Researcher: The target is a bacterial cold-shock protein: MSEGTIKRITDKGFGFISTGGPKDLFFHSSALVGVRFEELNEGQKVSYDEGQGPKGPRAENVKPVG

The starting binder is an antibody Fv: VH: QVQLQQSGAELVRPGTSVKMSCKAAGYTFTSYDMGWIKQRPGHGLEWIGDIDPVDGTTNYNEKFKVKATLTADTSSVTAYMQLSSLTSEDSAIYYCTRGFFGTFEYWGQGTLVTVSA VL: DIVMTQSPSSLAMSVGQKVTLSCKSSQSLYDDDRLVDGLAWYQQKPGQSPKMLVYFADARSSGVPDRFIGSGSGTDFTLTISSVQAEDLADYFCQQVAGYTSTFGAGTKLELK

What is the site like?

Modeller: The target's strands expose Phe14, Phe16, Phe26 and His28, bordered by Arg8 and by loops carrying Lys12, Lys23 and Lys55. Binder residues are marked VH or VL and numbered sequentially along each chain; unmarked residues are the target's. All structures and binding outcomes here are computed, not measured.

Researcher: With aspartate in place of VH Ser31, how does the first candidate compare with the start?

Modeller: It is predicted to bind comparably, so the start stays. The serine in CDR-H1 hydrogen-bonds to the Pro22 backbone, whereas aspartate rests against that proline. VL Val97 also loses its backbone hydrogen bond to Lys55.

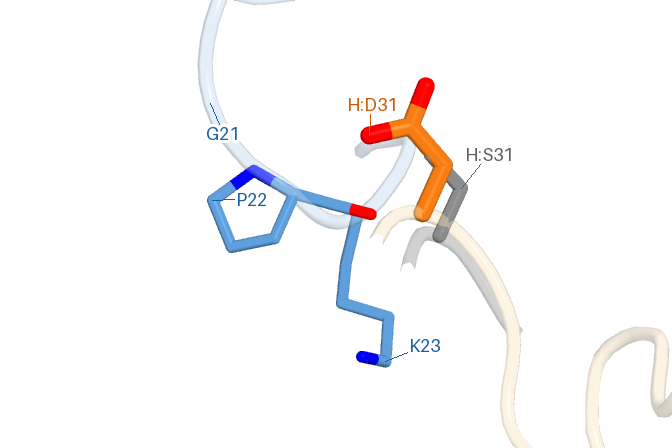
Aspartate in place of VH Ser31 near Pro22 and Lys23, with the old side chain gray, the new one orange and target residues blue. In every panel, a dashed line is a polar contact in that particular model; the text goes by what most predictions agree on, which may be fewer bonds.

Researcher: Do glycine in place of VH Asp33 and leucine in place of VL Tyr55 weaken binding?

Modeller: Yes, predicted binding is weaker, and no reliable pose emerges. The aspartate only grazes Lys23, while the tyrosine, a framework residue, lies against Phe14 and Phe16. Losing that ring may matter, but this pair cannot separate the mutations.

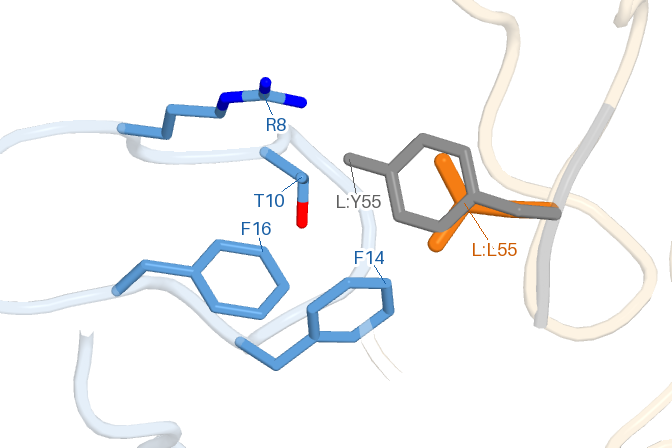
Leucine in place of VL Tyr55, overlaid on the earlier pose near Phe14 and Phe16.

Researcher: Is a candidate with isoleucine in place of VH Thr30, tryptophan in place of VH Tyr32 and threonine in place of VL Tyr55 stronger?

Modeller: No, it is modelled as weaker. The original residues supply, respectively, a backbone hydrogen bond to Lys23, a hydrogen bond to Lys7 and aromatic packing. With the new pose uncertain, any of the three could be responsible.

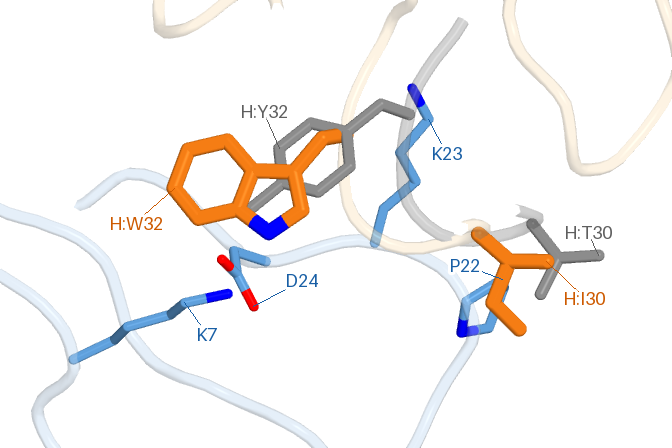
Tryptophan in place of VH Tyr32 and isoleucine in place of VH Thr30, near Lys7 and Lys23.

Researcher: Is binding worse with aspartate in place of VH Ser31, asparagine in place of VL Asp31 and serine in place of VL Asp58?

Modeller: No, it is predicted to be far better, and this becomes the best design so far. VL Asp31 hardly reaches Lys55, but asparagine packs against it and hydrogen-bonds to its backbone, something an amide can do as a donor. Its CDR-L1 neighbours join in: VL Tyr30 and VL Asp33 gain hydrogen bonds to Lys55, and VL Asp32 a salt bridge.

VL Ser58 keeps the aspartate's contact with Lys12, and VH Asp31 again meets Pro22. A like-charge encounter between VH Arg98 and Arg8 disappears, as do VL Asp33's salt bridge to Arg58 and VL Arg34's hydrogen bond to Lys55. The tighter hold on Lys55 plausibly explains the gain, though no single mutation can be credited.

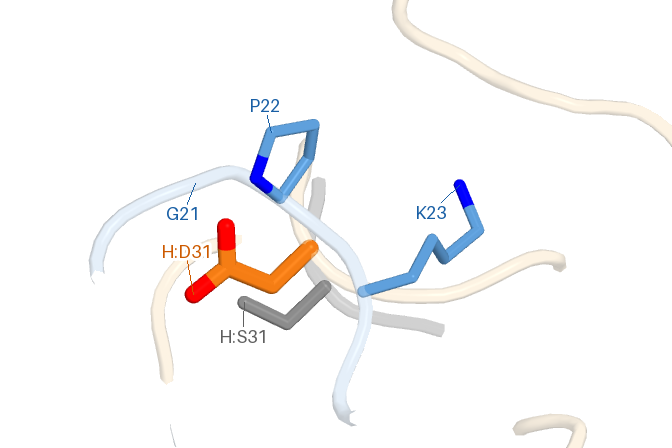
Aspartate in place of VH Ser31, beside Gly21, Pro22 and Lys23.

Researcher: How does proline in place of VL Tyr30 compare with that design?

Modeller: Predicted binding is far worse, with no dependable pose. The tyrosine bonds to Lys55 through its backbone. Proline lacks a backbone NH and restricts the chain's shape, so it may distort CDR-L1.

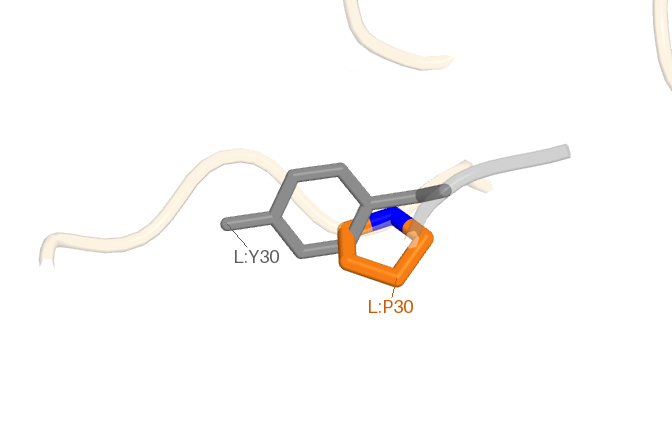
Proline in place of VL Tyr30, with no target residue close enough to draw.

Researcher: Does leucine in place of VL Tyr55, on its own, weaken the binder?

Modeller: Yes, greatly, in the prediction. Leucine still reaches Phe16 but loses Phe14, and a new contact between VL Ala59 and Thr10 does not compensate. A flat ring seems better suited to spanning both phenylalanines.

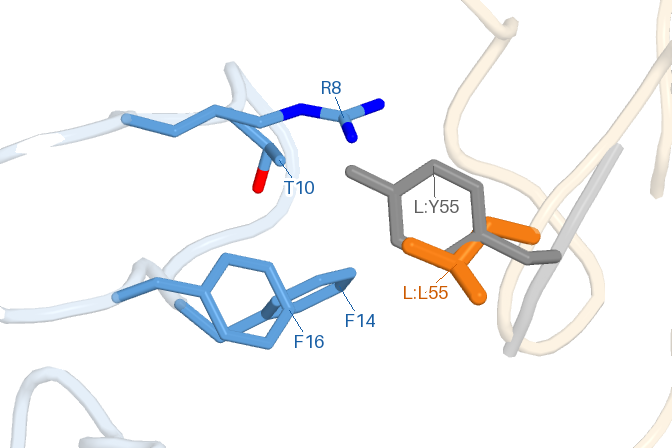
Leucine in place of VL Tyr55, near Phe14 and Phe16.

Researcher: Does glutamine in place of VL Arg34 give a stronger binder?

Modeller: No, the expected binding is much weaker, and the pose is unresolved. The arginine lies along Phe26 and Gly56 and hydrogen-bonds to the Pro57 backbone. Shorter, neutral glutamine probably cannot do both jobs.

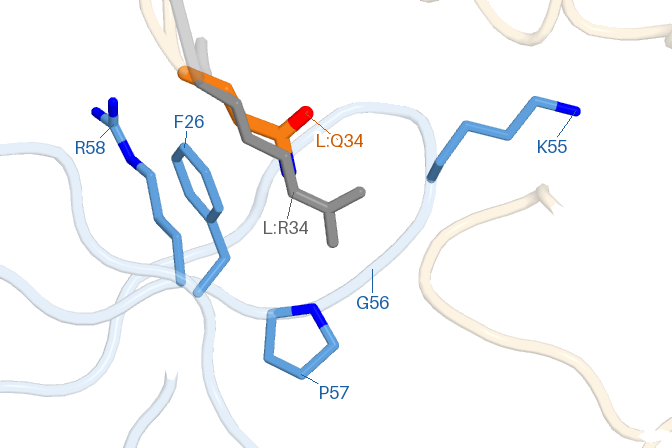
Glutamine in place of VL Arg34, near Phe26, Gly56 and Pro57.

Researcher: Is binding worse with leucine in place of VH Phe100, glutamate in place of VL Asp33 and asparagine in place of VL Leu35?

Modeller: Yes, it is computed to be far worse, without a trustworthy pose. VH Phe100 contacts Arg8 and Phe16, and VL Leu35 touches His28. VL Asp33 fits against Gly53, Pro54, Lys55 and Arg58, hydrogen-bonding to the last two. Lost packing or glutamate's extra length could each be at fault.

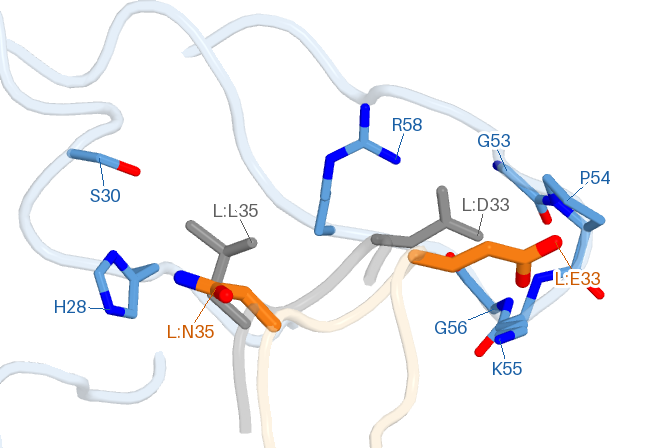
Glutamate in place of VL Asp33 and asparagine in place of VL Leu35, overlaid on the earlier pose near His28, Lys55 and Arg58.

Researcher: How does a candidate fare with proline in place of VL Asp33, aspartate in place of VL Arg34 and isoleucine in place of VL Leu35?

Modeller: Far worse than the best design so far, by prediction, and it cannot be placed reliably. These residues together cover His28, Phe26 and the stretch from Gly53 to Arg58. A constrained backbone, reversed charge and altered branching could all disturb that fit.

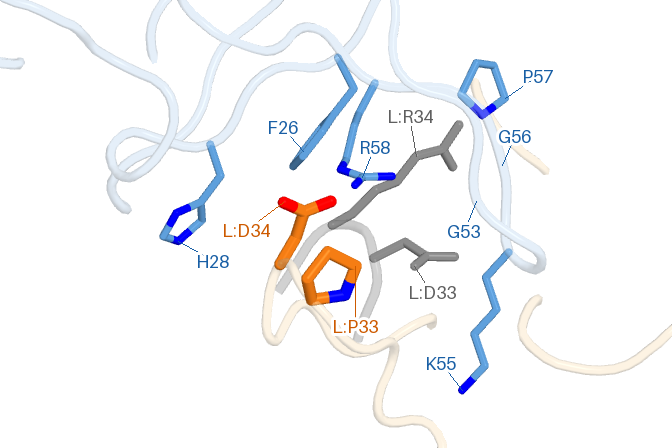
Proline in place of VL Asp33 and aspartate in place of VL Arg34, overlaid on the earlier pose near Phe26, Lys55 and Arg58.

Researcher: Do aspartate in place of VL Asn31, threonine in place of VL Leu35 and tyrosine in place of VL Phe56 weaken binding?

Modeller: Yes, modelled binding falls sharply and the pose is uncertain. The mutations remove the amide that bonds to Lys55, shorten the side chain at His28 and add a hydroxyl to a ring lying against Phe14 and Phe26. Their shares are unknown.

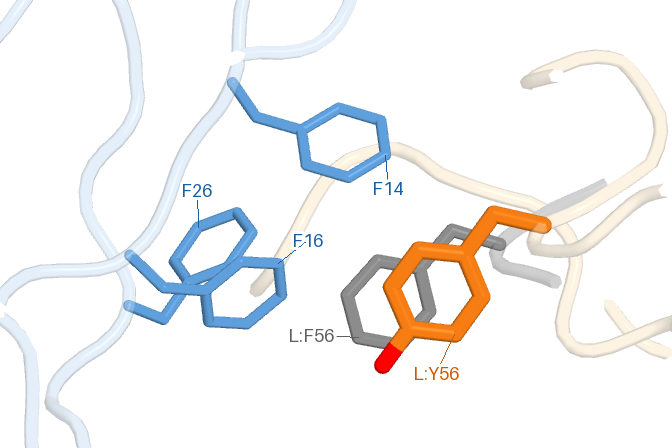
Tyrosine in place of VL Phe56, near Phe14, Phe16 and Phe26.

Researcher: Is the binder stronger with just serine in place of VL Leu35?

Modeller: No, it is predicted to be far weaker, with no convincing pose. Small, polar serine probably cannot cover His28 as leucine does. Isoleucine also appears in a weaker candidate, though alongside other mutations, so shape may count as well.

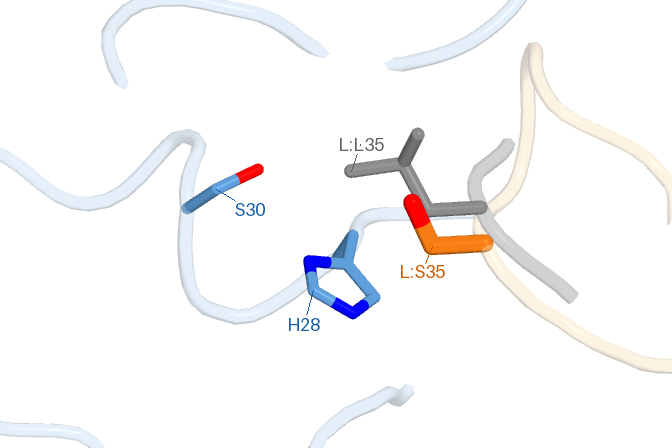
Serine in place of VL Leu35, near His28 and Ser30.

Researcher: Is binding worse with phenylalanine in place of VL Tyr55 and asparagine in place of VL Ser61?

Modeller: No, predicted binding improves, making this the best design so far. Phenylalanine keeps Phe14 and Phe16 and adds Arg8, suggesting that the hydroxyl is dispensable. In CDR-L2, the serine has no consistent target contact, whereas the longer asparagine hydrogen-bonds to Arg8. Either or both may help.

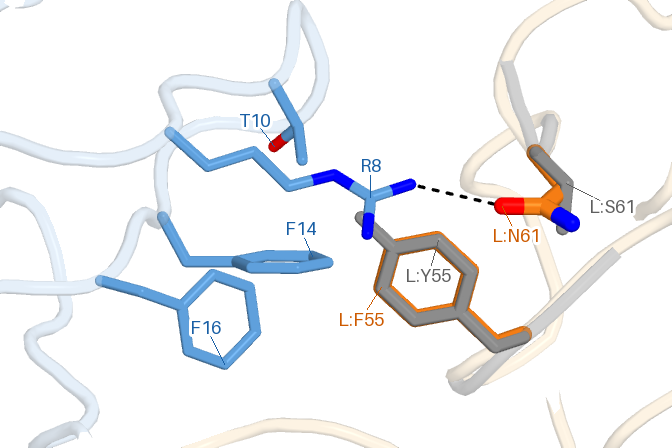
Phenylalanine in place of VL Tyr55 and asparagine in place of VL Ser61, near Arg8, Phe14 and Phe16.

Researcher: How does aspartate in place of VL Phe55 compare?

Modeller: It is expected to bind far worse, and no firm pose is found. Although Arg8 is nearby, a short, charged side chain seems a poor substitute for a ring against Phe14 and Phe16.

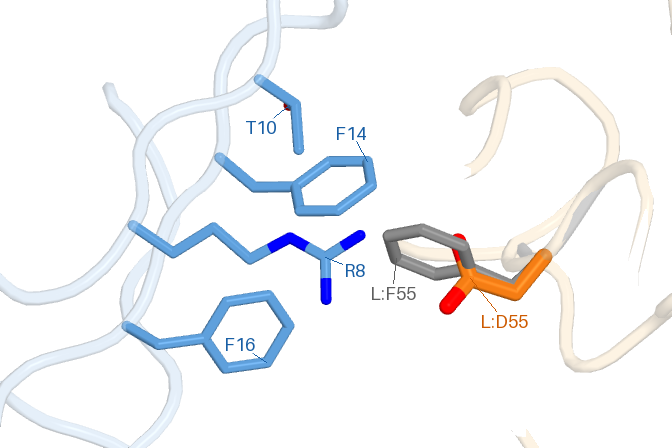
Aspartate in place of VL Phe55, overlaid on the earlier pose near Arg8, Phe14 and Phe16.

Researcher: Do serine in place of VH Asp31, aspartate in place of VL Ser58 and serine in place of VL Asn61 weaken binding?

Modeller: Yes, the prediction is much weaker, with an unsettled pose. All three restore starting residues, at positions meeting Pro22, Lys12 and Arg8 respectively. Losing the asparagine's hydrogen bond may contribute, but the contacts do not explain so large a drop.

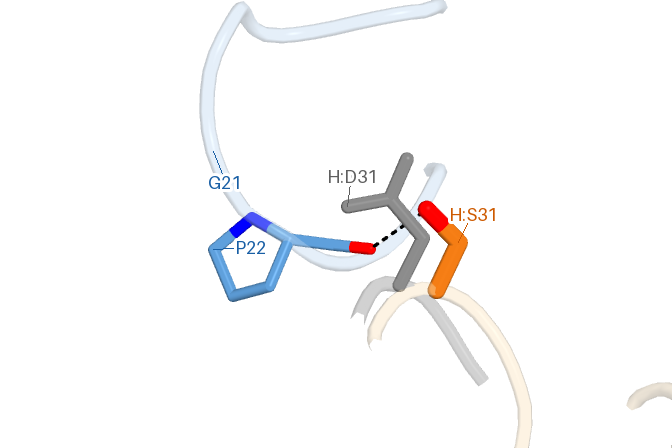
Serine in place of VH Asp31, beside Gly21 and Pro22.

Researcher: Does tyrosine in place of VH Phe101 make a stronger binder?

Modeller: Yes, it is predicted to be stronger and is kept. This CDR-H3 ring still lies against Phe16 and Phe26, and the residue now hydrogen-bonds to the backbones of Asp24 and Phe26, plausibly through its added hydroxyl. VH Phe100 also gains contact with Asp24. These gains apparently outweigh losing VH Tyr32's hydrogen bond to Lys7 and VH Asp52's salt bridge to Lys23.

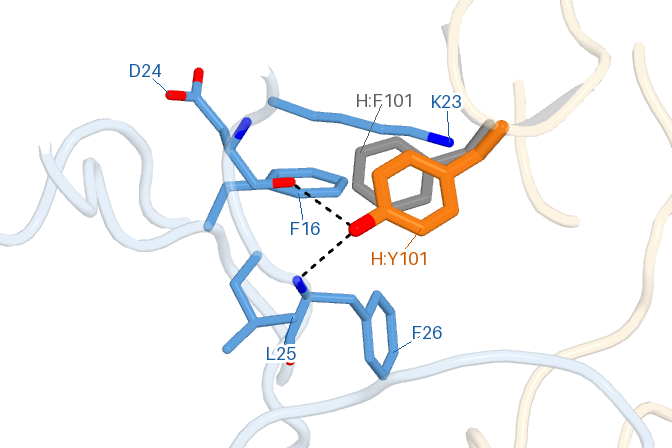
Tyrosine in place of VH Phe101, near Phe16, Asp24 and Phe26.

Researcher: Which design is best overall?

Modeller: That last candidate: VH: QVQLQQSGAELVRPGTSVKMSCKAAGYTFTDYDMGWIKQRPGHGLEWIGDIDPVDGTTNYNEKFKVKATLTADTSSVTAYMQLSSLTSEDSAIYYCTRGFYGTFEYWGQGTLVTVSA VL: DIVMTQSPSSLAMSVGQKVTLSCKSSQSLYNDDRLVDGLAWYQQKPGQSPKMLVFFASARNSGVPDRFIGSGSGTDFTLTISSVQAEDLADYFCQQVAGYTSTFGAGTKLELK

It carries VH Asp31, VH Tyr101, VL Asn31, VL Phe55, VL Ser58 and VL Asn61. It is predicted to bind far better than the start, with moderate confidence in the interface, where VL Asn61's bond to Arg8 is no longer evident.

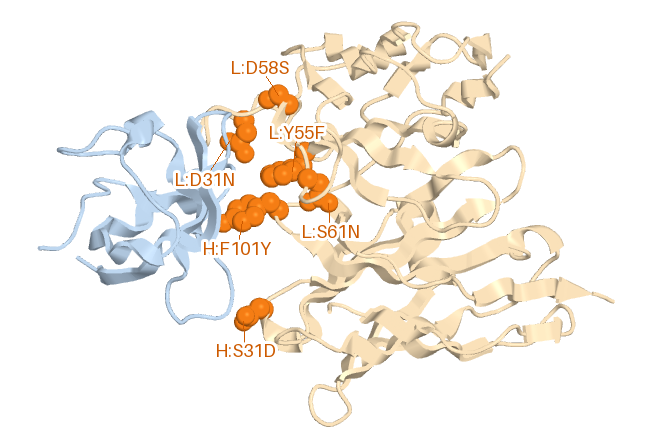
The final complex, with the target pale blue, the binder pale orange and side chains that differ from the start as orange spheres.

Researcher: What does this target want from a binder?

Modeller: The predictions favor aromatic rings over Phe14, Phe16 and Phe26, supplied by VL Phe55, VL Phe56, VH Phe100 and VH Tyr101, whose hydroxyl appears useful where target backbone is within reach. They also favor a CDR-L1 that grips the Lys55 loop through VL Asn31, VL Asp32 and VL Asp33, with long VL Arg34 along Phe26 and hydrophobic VL Leu35 against His28. They disfavor giving up the ring at VL position 55, shortening VL Arg34, making VL Leu35 small and polar, or putting proline at VL position 30.